Researcher: The target is the antitoxin Xre/MbcA/ParS-like toxin-binding domain-containing protein: MSIALKPNPLSDRSRVLSTAVVEAARRLGLGSTDLNAIIGTSQPSASRLLNGKYFIPEGSKTWELSAHFIRLYRSVSSLVGGNDELARSWLKSGNQAFDNRHPLEVVKRVDGLLHVCEYLDAHRARV

The starting nanobody binder is: EVQLVESGGRLVRTGGSLRLSCAASGFTSPPGLMGWFRQAPGKEREVVAAILSRIGLNWHADSVKGRFTISRDNAKNTVYLQMNSLKPEDTAVYYCAAGETQNVDEEAIDYWGQGTQVTVSS

Predicted complex (target, then binder):
Amino acid sequence: MSIALKPNPLSDRSRVLSTAVVEAARRLGLGSTDLNAIIGTSQPSASRLLNGKYFIPEGSKTWELSAHFIRLYRSVSSLVGGNDELARSWLKSGNQAFDNRHPLEVVKRVDGLLHVCEYLDAHRARV
Amino acid sequence: EVQLVESGGRLVRTGGSLRLSCAASGFTSPPGLMGWFRQAPGKEREVVAAILSRIGLNWHADSVKGRFTISRDNAKNTVYLQMNSLKPEDTAVYYCAAGETQNVDEEAIDYWGQGTQVTVSS
């Protein structure tokens, strides 16, 4: 909360994105161990982020990966009608499109994260 | 015209097994969801299991996970529900369901079968 007393556009954008990341992680049932691998940060930083004690710097690599992570959440949530249990089950189930790997493991690499986002977007467009 | 025809419901003893079949016809392309719902006397209809083809998930409700298995034969356009370790609480009319969304809410289902009765005796 200390940065709330120093308003500026960069700080506001970091807070907004960080809040969205925390909400997506909570909805998907992800802890700091999985989250840090997806957004390219350390486990202690991911833990602080989840507890509201860290904000992702605008323009960082973590910021770029976080934007894709939020896209991932919004895509799968839209496909399953906001059903978090279906989204969590999907993350943790083998999927033929990813060589029977779990989407959760695939998205821990940058190329995998982007690929899964593209996969989900293609299936949303078919609806 | 789309039709879903269930079969296989009958009386079985507690601990027994049963396989339900749903033959689908009239689809111009495979539906994005096929699944099973059930309705026990005096209760609301609830989802049991679904194949969510667009996201690649075979999903089972917690109440049946480990006992029931949904599967599909694309060549026959048929969906099955293998039901093992049956309990009296599984007594219900079982309905085949199909839709285009990846959502298991009853309101999102486009087509329903007529239902098949499963009765589990003690």

Modeller: All structures and binding changes here are computed predictions, not experimental observations.

Researcher: What does p.Arg54Lys/p.Trp59Leu do to the binder's CDR2 loop? Arg54 rests against target His123, with backbone hydrogen bonds to it and target Tyr119, while binder Trp59 contacts target Leu86.

Modeller: Predicted affinity decreases sharply, and no reliable binding pose emerges. Lysine keeps the charge and leucine stays hydrophobic, so shape may matter, though either mutation could be responsible.

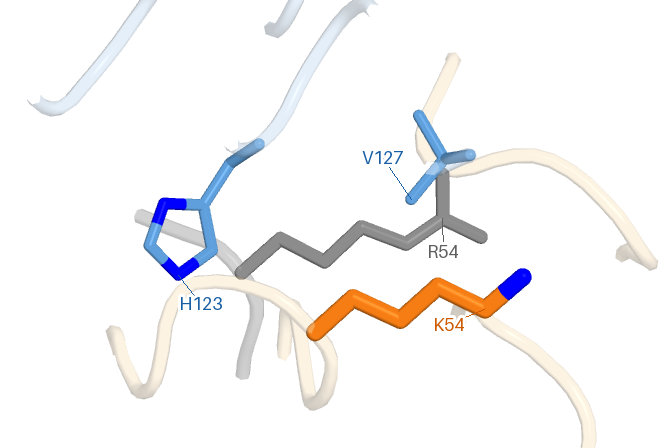
Binder p.Arg54Lys, with the old side chain gray, the new one orange, and target His123 and Val127 blue. Here and below, any dashes link polar atoms that lie close in one sampled model; a bond that most other predictions lack is treated as absent in the text.

Researcher: And p.Arg54Leu alone, at that same contact with target Tyr119 and His123?

Modeller: This variant is less likely to bind, by the model. Leucine keeps the backbone hydrogen bonds and still lies against target His123, so the contacts don't explain the loss.

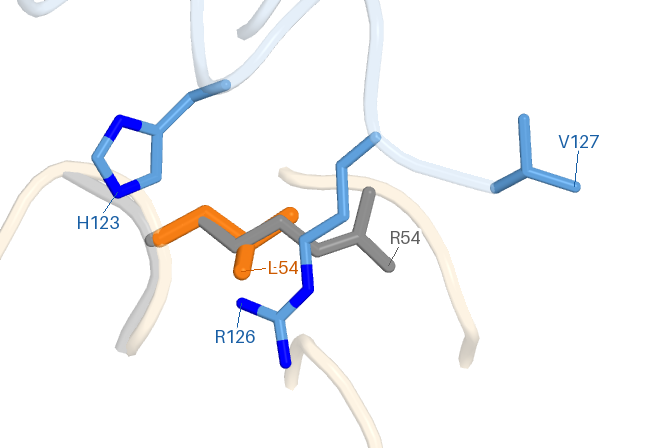
Binder p.Arg54Leu beside target His123, Arg126 and Val127.

Researcher: What about p.Arg54Asn/p.Asn103Asp? It changes that arginine along with a CDR3 asparagine that touches target Val80.

Modeller: There is a large decrease in predicted affinity, and the binder's placement is uncertain. Both mutations make the binder more negative, which may contribute, but their effects can't be separated.

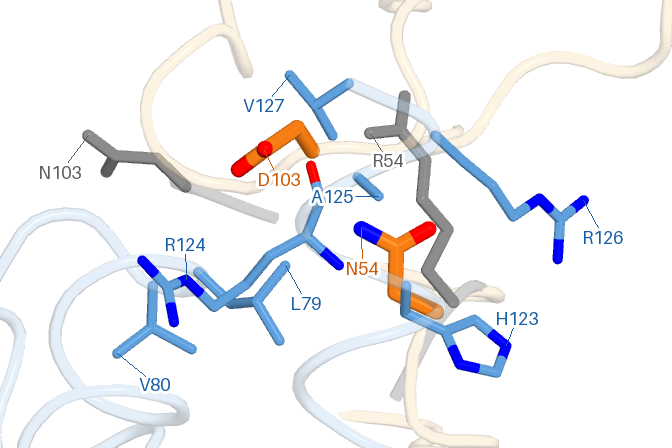
Binder p.Arg54Asn/p.Asn103Asp overlaid on the template's pose, near target Leu79, Val80 and His123 through Val127.

Researcher: In CDR3, Val104 sits against target Leu86. How does p.Val104Ile fare?

Modeller: Predicted affinity is essentially unchanged, so the starting design remains the template. Isoleucine keeps that contact, and binder Lys65 gains a salt bridge to target Glu85. The extra carbon seems tolerated without adding much.

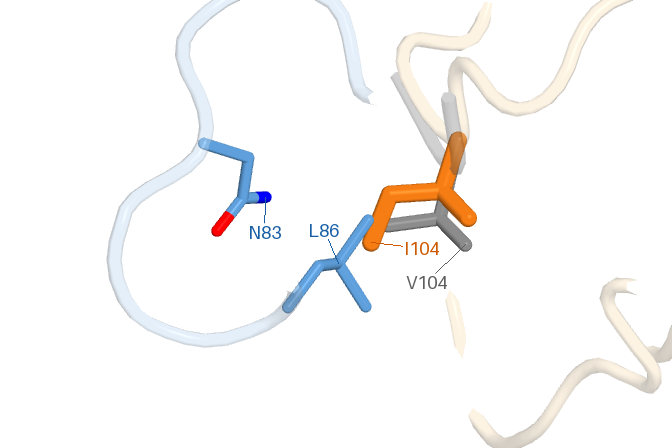
Binder p.Val104Ile with target Asn83 and Leu86.

Researcher: And p.Gln102Trp/p.Val104Leu? Besides that valine, it replaces binder Gln102, which touches target Leu79 and Val80 and hydrogen-bonds to Leu79, backbone to backbone.

Modeller: Predicted affinity decreases, with no dependable pose to inspect. Tryptophan might crowd the backbone pairing, or leucine might fit less well than the beta-branched valine and isoleucine.

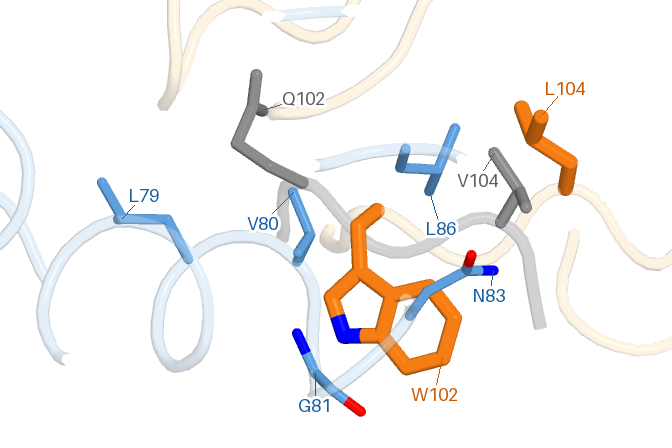
Binder p.Gln102Trp/p.Val104Leu among target Leu79, Val80, Asn83 and Leu86.

Researcher: What happens with p.Asn103Pro, where the binder meets target Val80?

Modeller: By the model, it is far less likely to bind, and its position is unresolved. Proline restricts the backbone and removes its amide hydrogen, possibly distorting CDR3. Losing the asparagine side chain may also matter.

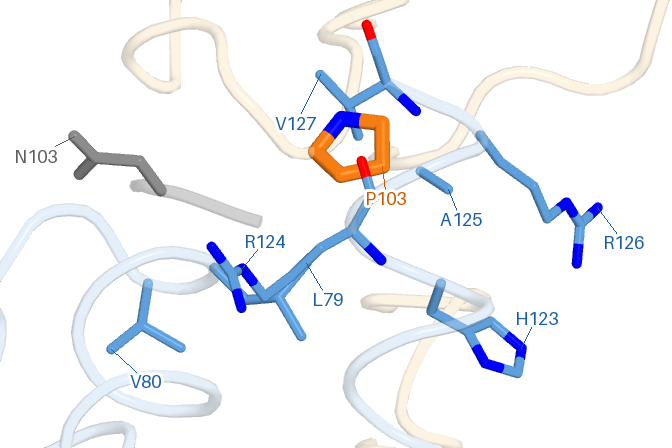
Binder p.Asn103Pro superimposed on the template's pose, with target Leu79, Val80 and His123 through Val127.

Researcher: How about p.Arg54Ser/p.Trp59Tyr, changing the residues that lie against target His123 and Leu86?

Modeller: Predicted affinity decreases steeply, and the model can't place the binder reliably. Both side chains shrink, so lost packing is plausible, as with the earlier pair of mutations here.

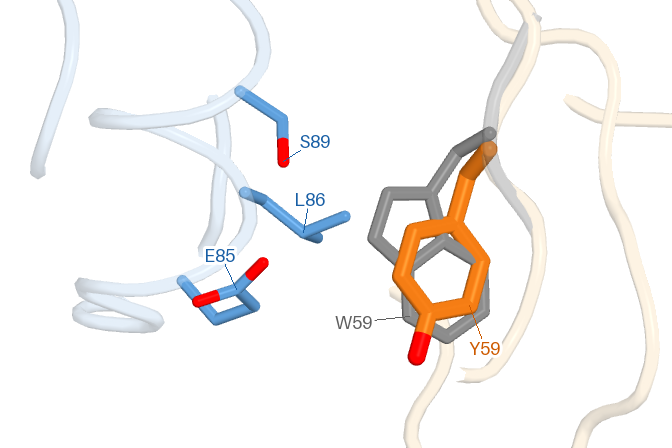
Binder p.Trp59Tyr laid onto the template's pose, beside target Glu85, Leu86 and Ser89.

Researcher: Consider p.Ile55Ala/p.Asn103Leu. In CDR2, Ile55 contacts target Leu79 and Trp90, with backbone hydrogen bonds to target Trp90 and Asn95. Binder Asn103 touches target Val80.

Modeller: That variant is much less likely to bind, by the model, and has no trustworthy pose. Alanine probably sacrifices hydrophobic contact, although replacing the asparagine could also account for it.

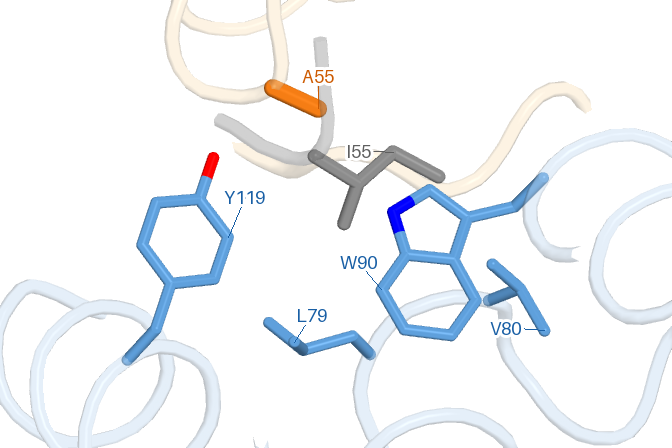
Binder p.Ile55Ala overlaid on the template's pose, with target Leu79, Val80, Trp90 and Tyr119.

Researcher: And p.Leu57Tyr/p.Asn103Leu? It pairs the same CDR3 mutation with one at CDR2's Leu57, which rests on target Ser89 and Trp90.

Modeller: Again predicted affinity decreases greatly, leaving the contacts uncertain. Tyrosine may be too bulky, but the shared asparagine mutation is also a suspect.

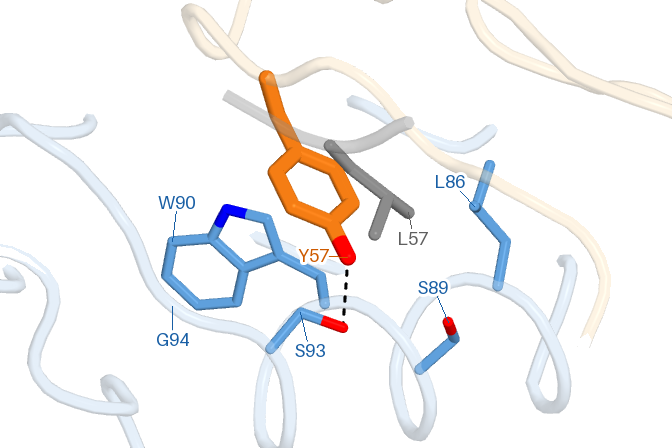
Binder p.Leu57Tyr near target Leu86, Ser89, Trp90 and Ser93.

Researcher: What of p.Gly56Asn/p.Gln102Asn? CDR2's Gly56 only grazes target Gly94, Asn95 and Tyr119, while binder Gln102 meets target Leu79 and Val80.

Modeller: Predicted affinity decreases, and no clear pose emerges. Shortening the glutamine might weaken its packing, but this variant doesn't isolate either mutation.

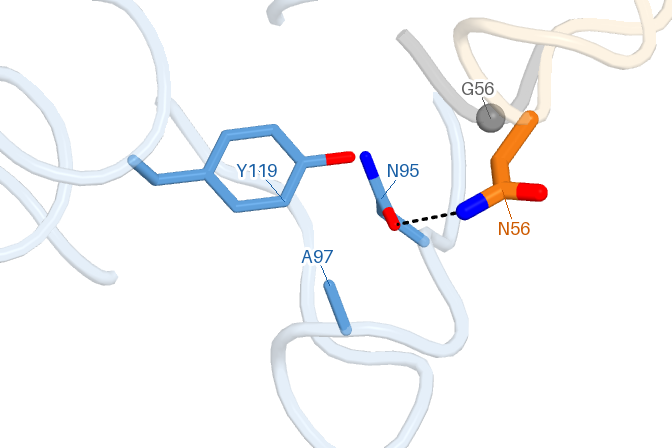
Binder p.Gly56Asn beside target Asn95, Ala97 and Tyr119.

Researcher: How does p.Asn103Ile/p.Val104Trp do, at the contacts with target Val80 and Leu86?

Modeller: The model rates it far less likely to bind and gives no settled placement. Although those target residues are hydrophobic, the added bulk may not fit, or the loop may need its asparagine.

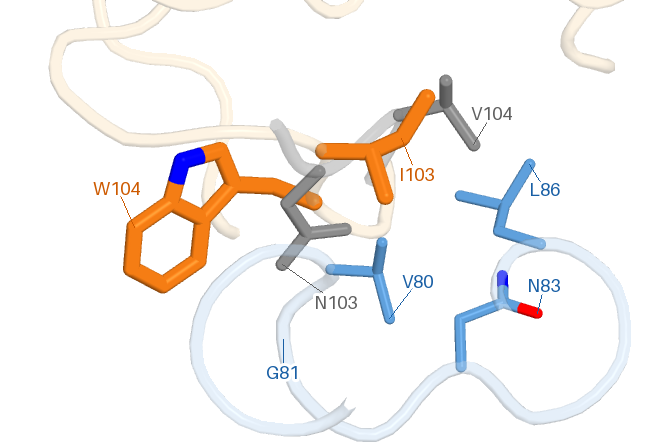
Binder p.Asn103Ile/p.Val104Trp with target Val80, Gly81, Asn83 and Leu86.

Researcher: And p.Ile55Leu/p.Gly56Asn? That changes the isoleucine against target Leu79 and Trp90, and the glycine skimming target Asn95 and Tyr119.

Modeller: Predicted affinity increases, and this becomes the template. Binder Leu55 loses target Leu79 but keeps the Trp90 contact and backbone hydrogen bonds. Binder Asn56 now lies against target Asn95 and hydrogen-bonds to it and Tyr119. Those polar contacts plausibly help, but asparagine also appeared in a losing variant, so credit belongs to the pair.

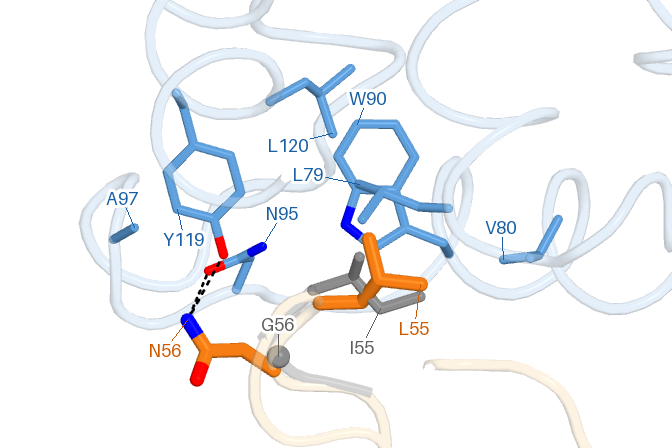
Binder p.Ile55Leu/p.Gly56Asn among target Leu79, Trp90, Asn95 and Tyr119.

Researcher: On that template, what does p.Leu57Val do where leucine meets target Ser89 and Trp90?

Modeller: It brings a large decrease in predicted affinity, without a reliable pose. Valine is shorter and branches nearer the backbone, so it may fail to reach that surface.

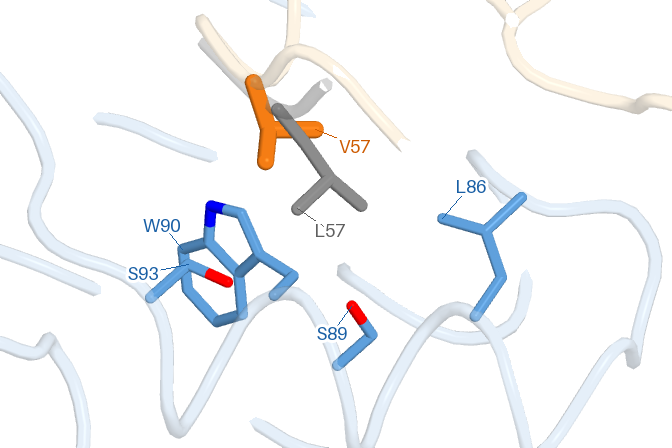
Binder p.Leu57Val near target Leu86, Ser89, Trp90 and Ser93.

Researcher: And p.Leu57His, at the same contact with target Ser89 and Trp90?

Modeller: It is more likely to bind, by the model, and is carried forward. Histidine keeps both contacts and adds hydrogen bonds to target Ser89 and the Trp90 backbone, although binder Asn56 loses its hold on target Asn95. The ring seems to supply both reach and suitable polar atoms.

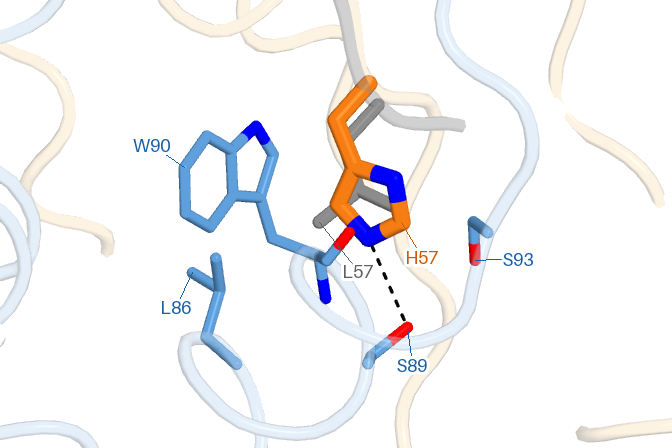
Binder p.Leu57His near target Leu86, Ser89, Trp90 and Ser93.

Researcher: What about p.Glu100Phe/p.Thr101Ile? Neither CDR3 residue touches the target consistently.

Modeller: Predicted affinity increases, and both mutations are kept. Binder Phe100 makes no steady contact, and Ile101 merely brushes target Leu79, Val80 and Gly81. Elsewhere, binder Arg54 gains contact with target Leu79, and binder Leu55 with target Val76. Binder Asn56 trades its hydrogen bond to target Tyr119 for a backbone one to Asn95. Binder Gln102 loses its packing against target Leu79, and framework Asp62 is no longer near the target's like-charged Glu85. The benefit may therefore be indirect, through loop shape or seating, with neither mutation isolated.

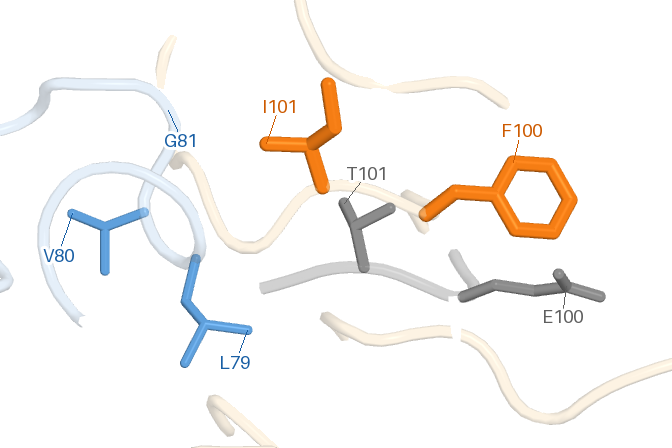
Binder p.Glu100Phe/p.Thr101Ile with target Leu79, Val80 and Gly81.

Researcher: Which design is best overall?

Modeller: The one carrying p.Ile55Leu/p.Gly56Asn/p.Leu57His/p.Glu100Phe/p.Thr101Ile. Predicted affinity increases greatly over the start, and the interface is confidently modelled. Its sequence is: EVQLVESGGRLVRTGGSLRLSCAASGFTSPPGLMGWFRQAPGKEREVVAAILSRLNHNWHADSVKGRFTISRDNAKNTVYLQMNSLKPEDTAVYYCAAGFIQNVDEEAIDYWGQGTQVTVSS

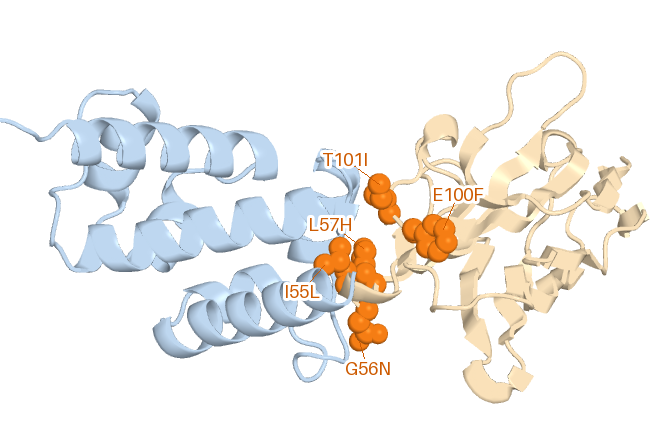
The final complex, with the target pale blue, the binder pale orange, and side chains that differ from the start as orange spheres.

Researcher: What does this target want from a binder?

Modeller: The predictions favor hydrophobic packing edged with hydrogen bonds. In CDR2, that means Arg54 against target Leu79, His123 and Val127, despite the target's nearby Arg126, and aliphatic Leu55 against target Val76 and Trp90. Binder Asn56 offers an amide to target Asn95, and His57 a polar ring to target Ser89 and Trp90. The binder's hydrophobic Leu52, Trp59 and Val104 gather around target Leu86, with isoleucine tolerated at 104.

In CDR3, they favor the hydrophobic Phe100 and Ile101 together, Gln102 pairing its backbone with target Leu79, and Asn103, which ends up hydrogen-bonded to target Asn83. They disfavor leucine at binder position 54, valine at 57 and proline at 103. Other replacements of Arg54 or Asn103, smaller residues at 55 or 59, and tryptophan at 102 or 104 also look risky, though that evidence comes only from paired mutations.